Side-chain swaps in an antibody Fv against the TusC homolog of Haemophilus influenzae

The surface that this antibody fragment covered on its target, the TusC homolog of Haemophilus influenzae, was mostly helical. One helix offered charged side chains at one end, followed by an alanine-rich stretch and a phenylalanine. A short loop, further helical surface and some strand residues bordered it. All structures and binding effects described here were predicted by computation, and none was measured.

Target sequence: MKIAFLFRTSPHGTSISREGLDAILAATAFCEPNDIGIFFIDDGVLNLIDNQQPEIIQQKDFIRTFKLLDLYDVEQRFICTASLQKFKLDNRELILSCEKIDRSLLLEKLNQAGKLFTF

Starting Fv: VH: EVQLVQSGAEVKKPGSSVKVSCKASGGSFGSSIISWVRQAPGQGLEWMGGIIPILDKPNYAQKFQGRVTITADESTSTAYMELSSLRSEDTAVYYCARHQYFKGSKWIWGQGTLVTVSS VL: NFMLTQPHSVSESPGKTVTISCTRSSGSIGSDSVYWYQQRPGSAPTTVIYRNTDRPSGVPDRFSGSIDSSSNSASLTISGLKTEDEADYYCQSLDRSVRQMVFGGGTKLTVL

The predicted pose of the binder on its target:
């Protein structure tokens, strides 16, 4: 993969996750989907968990926008198993399907990317 | 509020070049698409190309390939469009526009820059 | 490469409803989001619909967007027409096969 987008921070109290999602969607307009990889580690895994608070409109729009990645064939999506386990979310259904991999393999894939953008 | 402010109107001779600037303020610059769209008098909107600043990835409309150069400078939050080998039919208003996907993210349009090509 | 085809002009009386079509010539209209722009004379365009159906803040709810897969088209519907709605309207989408942004030819709306 040529471009990696890494989510490391929680969606709560900041616009950083929304900026990351915008960057990926912009990349799908000018780049081949197979060149794009999306990674979730540490607090970033919380971006894929529905209804962590009963906020209805902001979280619903964020979830709907993440699902555009399936429409645009961005299939290289990875999430850290240790980070999920830290939050006791290892059995939780994710709003976007990801390949669950260990931290060392996730970091190895990131190291192979041509460009890395962190959120 | 997000704004795009363009450089002022220009009068050019046939065969010359013009470089129009587009400065973004009040929002994310690098993670969006900055497009250039022109409108000849009495005519419709015509996409010329665009750029994703963080990727430094320009993309040009086929009609303008070879005559247009689009660049971005993240340090100043400014995009540029240069059109060479100007002809009278290049007389138009040139707009920059920023595209984002998330809530509150939409195509935001600059005020336009009139370029007049006359002898 | 696809084209987006719009009627050249439409007209309707104040208080009535108008629908402006945007037909995609090849590939599915559903392959990417459709945007709609309003341009009043002498002004820069402004967005009235994004992502097929969504309205930006400040756009009245009498503006609505829709997609029709069977006719391979998008539509902008303006109900309760006001004289201030008199403008040019453009649809726009992305051609992912060649990574080109495509604008429709534009529709002049006259409110009589």
């Amino acid at each position: 993969m040529k471009i990696a987008f890494l989510f490391r921070t929680s969606p709560h109290g900041t616009s950083i996750s929304r900026e990351g999602l915008d960057a990926i969607l912009a990349a799908t307009a000018f780049c081949e989907p197979n060149d794009i990889g999306i990674f979730f580690i540490d607090d970033g895994v919380l971006n894929l968990i529905d209804n962590q608070q009963p906020e209805i409109i902001q979280q619903k729009d964020f979830i709907r926008t993440f699902k555009l990645l399936d429409l645009y064939d961005v299939e290289q999506r990875f999430i850290c198993t240790a980070s999920l386990q830290k939050f006791k979310l290892d059995n939780r259904e994710l709003i976007l399907s990801c390949e669950k991999i260990d931290r060392s393999l996730l970091l190895e894939k990131l190291n192979q990317a041509g460009k890395l953008f962190t959120f | 509020e997000v704004q795009l402010v363009q450089s002022g109107a220009e009068v050019k001779k046939p065969g010359s070049s013009v470089k129009v600037s587009c400065k973004a303020s009040g929002g994310s610059f690098g993670s969006s698409i900055i497009s250039w769209v022109r409108q000849a008098p009495g005519q419709g909107l015509e996409w010329m190309g665009g750029i994703i600043p963080i990727l430094d990835k320009p993309n040009y409309a086929q009609k303008f390939q070879g005559r247009v150069t689009i660049t971005a400078d993240e340090s100043t939050s400014t995009a540029y469009m240069e059109l060479s080998s100007l002809r009278s039919e290049d007389t138009a208003v040139y707009y920059c526009a920023r595209h984002q996907y998330f809530k509150g993210s939409k195509w935001i349009w600059g005020q336009g820059t009139l370029v007049t090509v006359s002898s | 490469n696809f084209m987006l085809t719009q009627p050249h002009s439409v007209s309707e009386s104040p208080g009535k409803t108008v629908t402006i079509s945007c037909t995609r010539s090849s590939g599915s209209i559903g392959s990417d989001s459709v945007y709609w722009y309003q341009q009043r004379p002498g002004s820069a365009p402004t967005t009235v619909i994004y992502r097929n159906t969504d309205r930006p803040s400040g756009v009245p709810d009498r503006f609505s967007g829709s997609i029709d897969s069977s006719s391979n088209s998008a539509s902008l519907t303006i109900s309760g027409l006001k004289t201030e709605d008199e403008a040019d309207y453009y649809c726009q989408s992305l051609d992912r096969s060649v990574r080109q942004m495509v604008f429709g030819g534009g529709t002049k709306l006259t409110v009589l």

HC and LC mark the antibody's heavy and light chains, and residues with neither label belong to the target. Numbering runs sequentially along each chain and follows no antibody scheme. Each mutant carried one swap and was compared with the baseline, the best design up to that point.

1. HC W107R, in CDR-H3, was examined first, and predicted binding was greatly diminished by it. HC Trp107 had made no lasting contact with the target, and with arginine in its place the complex could not be modelled reliably. Lost contacts therefore did not explain the result. The large aromatic ring may have supported the loop or the pairing of the chains, a job for which a flexible, charged side chain is poorly suited. The starting design remained the baseline.

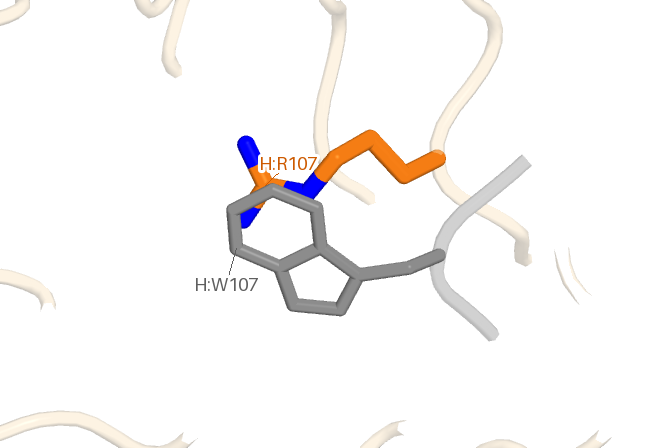
HC W107R, with the old side chain in gray and the new one in orange; target residues, blue in the close-ups, are too distant to appear here. Each close-up shows one of several predicted models, with close polar atoms joined by dashes; the text counts only contacts that most of the models share.

2. For the LC R96H mutant, in CDR-L3, binding was predicted to deteriorate sharply. LC Arg96 had hydrogen-bonded to the backbone and side chain of target Thr28 while resting against Thr28 and Tyr72. The histidine version gave no dependable binding arrangement from which to read new contacts. Histidine is shorter and mostly uncharged, so it plausibly lacked the reach or charge that suited this site. The swap was dropped.

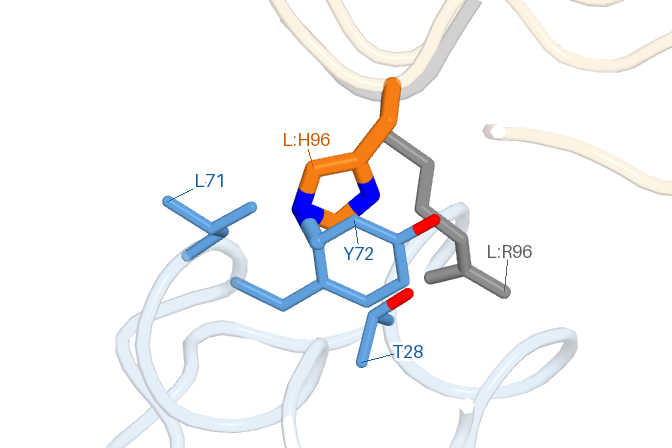
LC R96H near target Thr28, Leu71 and Tyr72, with the old binder superimposed on the new pose.

3. What HC I51Y produced, in CDR-H2, was far weaker predicted binding. HC Ile51 had only grazed target Phe30, and the mutant could not be placed on the target with confidence. So marginal a contact hardly accounted for the loss. A bulky tyrosine may instead have disturbed the packing beneath the loop, displacing neighbors such as HC Ile52 that lay against the target. Isoleucine stayed.

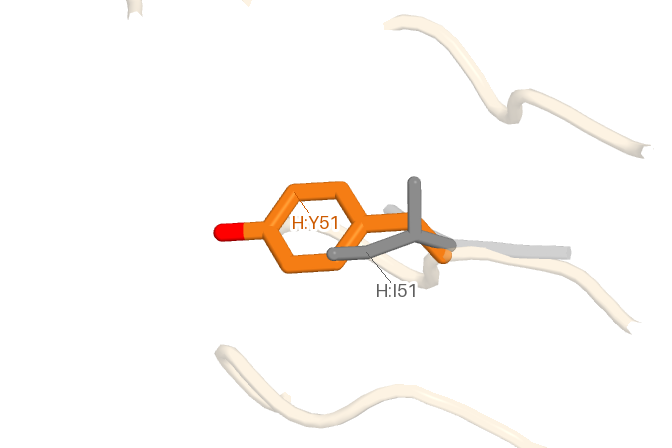
HC I51Y, with the old binder superimposed on the new pose and no target residue near enough to show.

4. Next came LC R99W, in CDR-L3, and computed binding was severely diminished by it. LC Arg99 had hydrogen-bonded to the target backbone at Thr28 and Cys31, leaned on Phe30 and formed a salt bridge with Glu32. No trustworthy model of the bound mutant emerged. The end of a helix exposes backbone carbonyls, and with an acid nearby, this spot likely favored a positive hydrogen-bond donor over a rigid, neutral ring. The baseline kept its arginine.

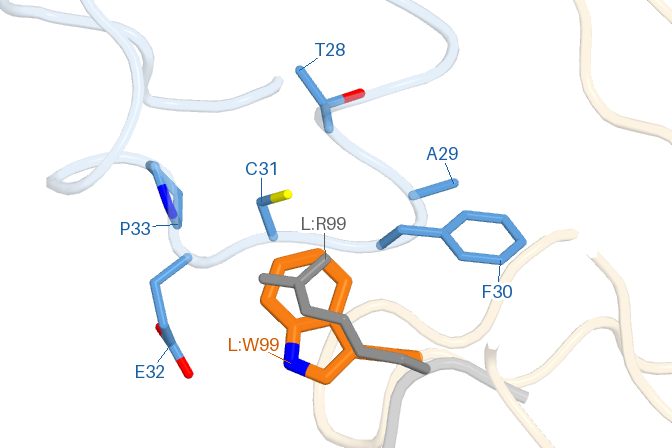
LC R99W beside the target stretch from Thr28 to Pro33.

5. For the LC R51A mutant, in CDR-L2, binding was predicted to persist about unchanged. LC Arg51 had formed a salt bridge with target Asp61 and a hydrogen bond with Thr65, but it also sat near the like charge of Arg64. Alanine made no consistent contact. Elsewhere, HC Lys103 took up a salt bridge with Asp61, while LC Asp32 lost its hold on Tyr72. Gains and losses may have roughly cancelled, and the swap was not carried forward.

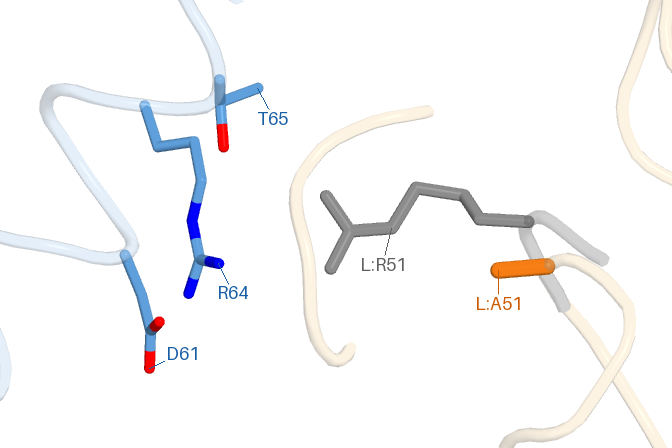
LC R51A with target Asp61, Arg64 and Thr65.

6. What HC I54L produced, in CDR-H2, was tighter predicted binding. Both the old isoleucine and the new leucine lay against target Phe117, on a strand, so the contacts alone did not explain the gain. The two side chains are alike in size and hydrophobicity, but leucine branches farther from the backbone, which may have let it sit more comfortably on the aromatic ring. This mutant became the baseline.

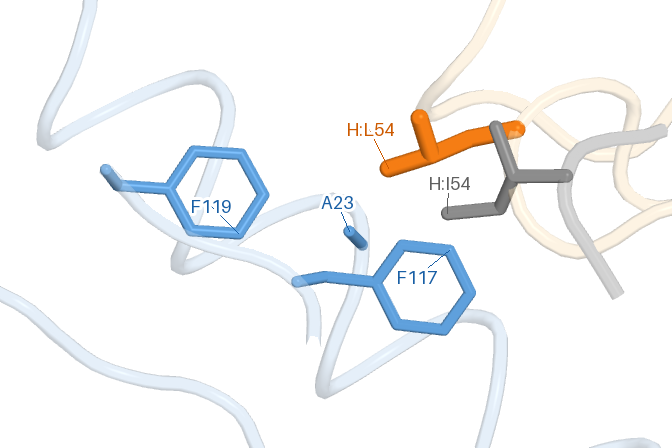
HC I54L with target Ala23, Phe117 and Phe119.

7. HC K103S, in CDR-H3, was then examined, and modelled binding was enhanced by it. Lysine had scarcely reached target Asp22, whereas serine engaged it through both backbone and side-chain hydrogen bonding. HC Tyr101 gave up its backbone bond to Asp22 and LC Arg99 its bond to the Thr28 backbone, but both gained contact with Ala29, and HC Phe102 met Leu21. The short hydroxyl side chain seemed better placed for this nearby acid than a long, positive one. The swap joined HC I54L in the baseline.

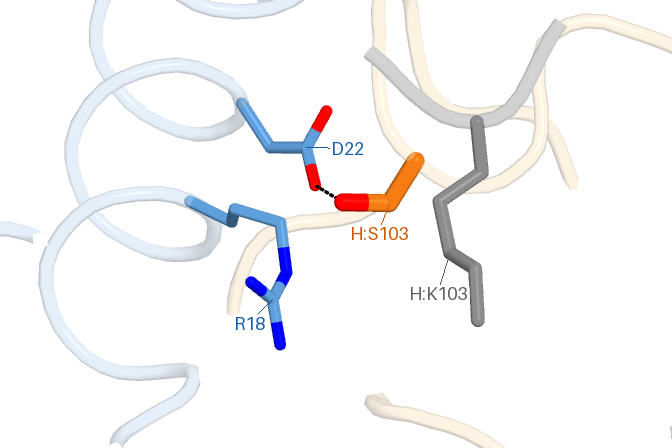
HC K103S with target Arg18 and Asp22.

8. For the LC S33F mutant, in CDR-L1, computed binding stayed much the same. Serine had no stable partner on the target, while phenylalanine reached Leu68, and neighboring LC Asp32 engaged Tyr72. However, LC Arg99 lost its salt bridge with Glu32 and its contact with Ala29. The added hydrophobic contact was apparently offset elsewhere, a reason to inspect the whole interface after any swap. Serine was retained.

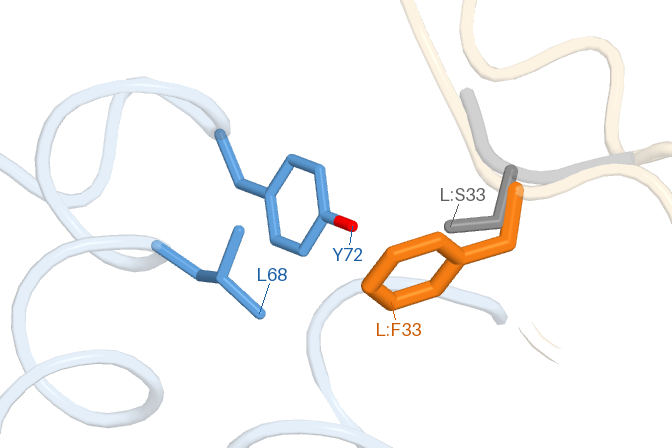
LC S33F with target Leu68 and Tyr72.

9. What HC N59V produced, in CDR-H2, was weaker predicted binding. Asparagine and valine both touched target Phe30. The mutant even gained contacts, including framework HC Trp47 against Phe30, although LC Arg99 parted from Ala29. These shifts offered no clear explanation. Possibly the position needed a polar amide, which can hydrogen-bond to water or nearby backbone as valine's side chain cannot. The baseline was unchanged.

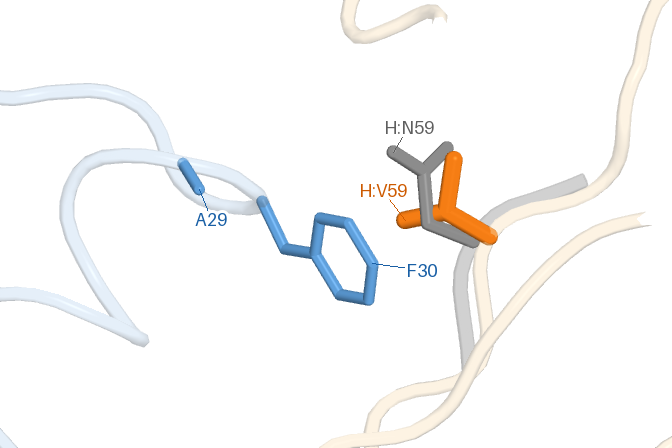
HC N59V with target Ala29 and Phe30.

10. HC S103R was examined next, and expected binding was diminished by it. Serine's hydrogen bonds to target Asp22 disappeared, and arginine stretched away to touch Gln58 and form a salt bridge with Asp61. HC Tyr101 regained its backbone bond to Asp22 but left Ala29, while HC Gln100 and HC Phe102 lost contact with Asp22 and Leu21, respectively. With lysine and arginine both ranked below serine, close bonding to Asp22 appeared to be worth more here than a long positive side chain. HC Ser103 stayed.

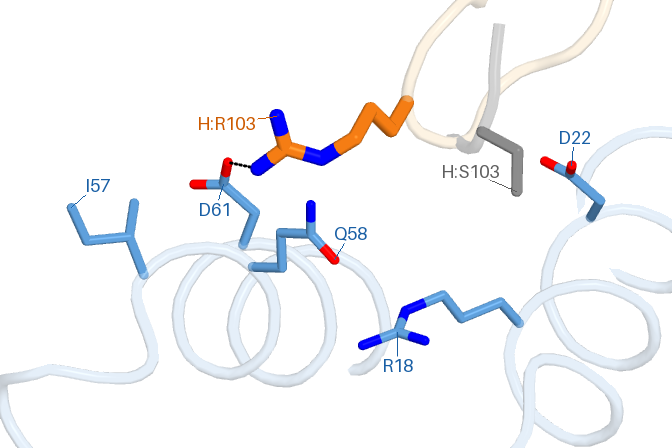
HC S103R with target Arg18, Asp22, Ile57, Gln58 and Asp61.

11. For the LC L94S mutant, in CDR-L3, binding was predicted to deteriorate. Leucine had covered target Ala29, but serine kept no regular contact. HC Tyr101 also slipped off Ala26 and Ala29, and LC Arg96 lost its bond to the Thr28 backbone, with both now hydrogen-bonding to Tyr72. Because alanine projects so little, a partner must supply the bulk to meet it, and the new polar bonds presumably failed to replace that nonpolar cover. The swap was set aside.

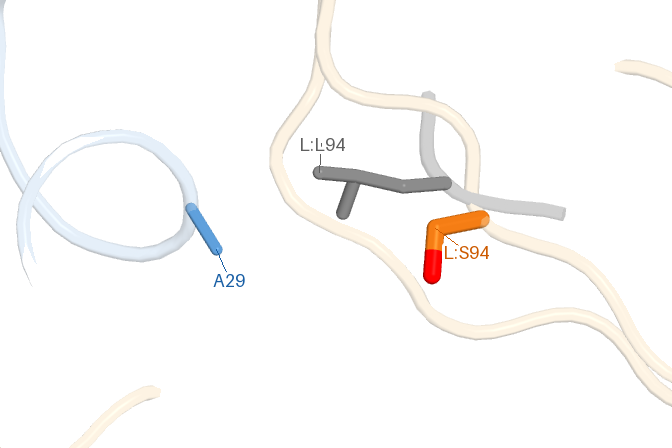
LC L94S with target Ala29.

12. What LC R96H produced, now on the baseline carrying HC Leu54 and HC Ser103, was again far weaker predicted binding. This time the contacts could be read: histidine touched and hydrogen-bonded to target Thr28 and Tyr72, but lacked arginine's bond to the Thr28 backbone. Although CDR-H3 gained contacts with Asp22 and Leu68, HC Leu55 left Phe5, HC Lys57 left Cys31 and HC Tyr101 left Ala26. Such scattered changes suggested that arginine helped to seat the whole Fv, and it remained in the baseline.

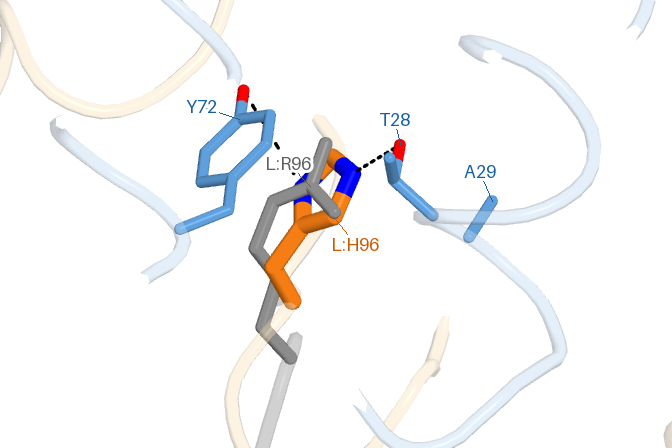
LC R96H with target Thr28, Ala29 and Tyr72.

13. LC D32E, in CDR-L1, was examined, and predicted binding was essentially unaffected by it. In this baseline the aspartate only brushed target Tyr72, and glutamate did likewise. The extra methylene preserved the charge and found no new partner, as might be expected at a loosely engaged edge of the interface. The swap was not kept.

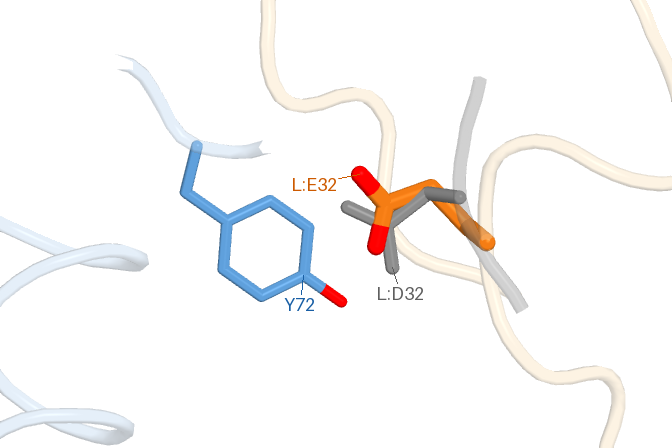
LC D32E with target Tyr72.

14. For the HC P58A mutant, in CDR-H2, binding was predicted to improve slightly. Neither proline nor alanine made more than glancing contact with target Phe30. The differences lay nearby, where HC Trp47 settled against Phe30 and HC Asn59 gained a hydrogen bond to its backbone. Removing proline's ring may have freed the antibody backbone enough for these neighbors to adjust. This mutant became the baseline.

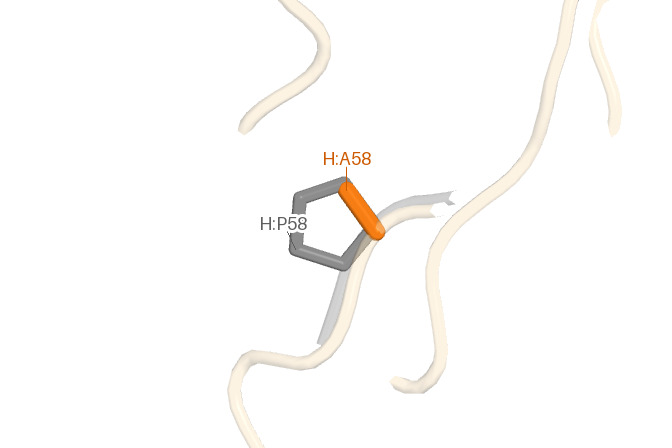
HC P58A, with no target residue near enough to show.

15. What HC Y101V produced, in CDR-H3, was weaker modelled binding. Tyrosine had spanned target Leu25, Ala26 and Ala29, whereas valine kept only Leu25 and added a backbone hydrogen bond to Asp22. Other polar contacts appeared, but HC Leu55 and HC Asn59 lost their hydrogen bonds to Lys115 and Phe30, respectively. The broad ring likely covered a turn of helix that valine was too small to bridge. Tyrosine was retained.

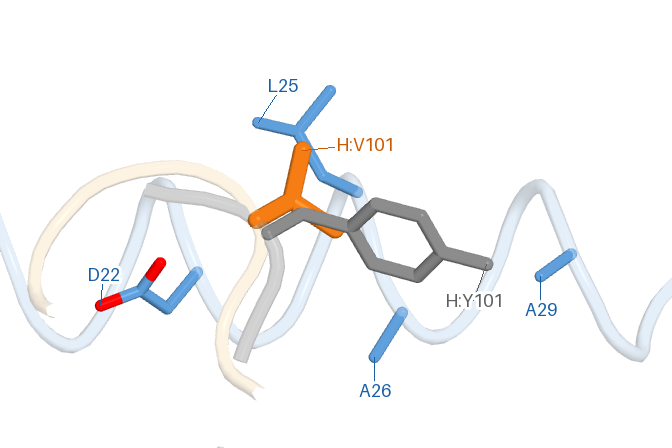
HC Y101V with target Asp22, Leu25, Ala26 and Ala29.

16. HC I52V, in CDR-H2, was examined, and predicted binding was probably diminished by it. Valine touched target Ala26 and Phe30, as isoleucine had. Elsewhere, HC Trp47 lost Phe30 and HC Leu55 lost Phe5, while HC Gln100 gained a hydrogen bond to Asp22 and LC Arg51 a salt bridge with Asp61. Removing a carbon may have loosened the hydrophobic cluster, though the outcome was uncertain. The baseline stood.

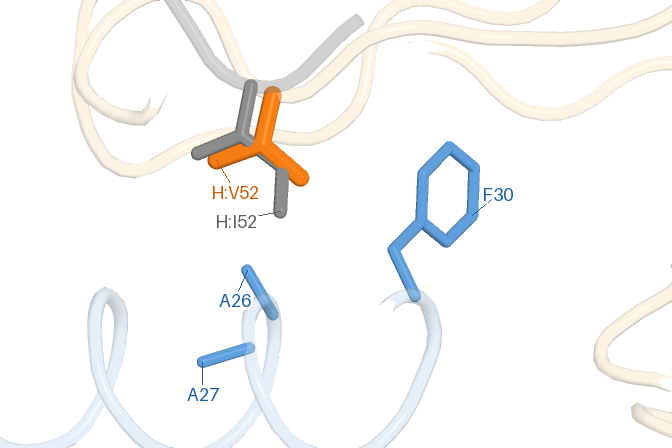
HC I52V with target Ala26, Ala27 and Phe30.

The best design overall carried HC I54L, HC P58A and HC K103S, with the light chain unchanged. It was predicted to bind far better than the starting Fv, and its interface was modelled with confidence.

Final Fv: VH: EVQLVQSGAEVKKPGSSVKVSCKASGGSFGSSIISWVRQAPGQGLEWMGGIIPLLDKANYAQKFQGRVTITADESTSTAYMELSSLRSEDTAVYYCARHQYFSGSKWIWGQGTLVTVSS VL: NFMLTQPHSVSESPGKTVTISCTRSSGSIGSDSVYWYQQRPGSAPTTVIYRNTDRPSGVPDRFSGSIDSSSNSASLTISGLKTEDEADYYCQSLDRSVRQMVFGGGTKLTVL

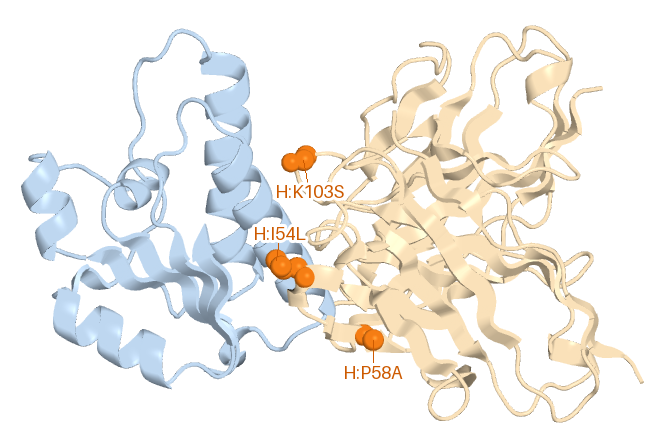
The whole final complex, with the target in pale blue, the binder in pale orange and the side chains that differ from the start as orange spheres.

Taken together, the predictions favored well-fitted nonpolar cover over the target helix from Leu25 to Phe30. This meant a broad aromatic ring at HC Tyr101, a sizeable aliphatic side chain at LC Leu94 and probably the full length of HC Ile52, with HC Ile33 and HC Trp47 also lining Phe30. On the adjoining strand, leucine was preferred to isoleucine at HC position 54, where it shared Phe117 with HC Leu55.

At either end of that patch, the predictions favored closely placed polar groups. Target Asp22 was best served by the small hydroxyl side chain of HC Ser103. The stretch from Thr28 to Glu32 suited LC Arg96 and LC Arg99, along with the amide of HC Asn59, helped slightly by HC Ala58. The swaps tried at LC positions 32, 33 and 51 made little difference. The predictions argued against long positive side chains at HC position 103, valine at HC position 59 and smaller residues over Ala29. They weighed most heavily against histidine for LC Arg96, tryptophan for LC Arg99, and the drastic swaps at HC Ile51 and HC Trp107, which seemed to support the binding loops while making little or no contact with the target.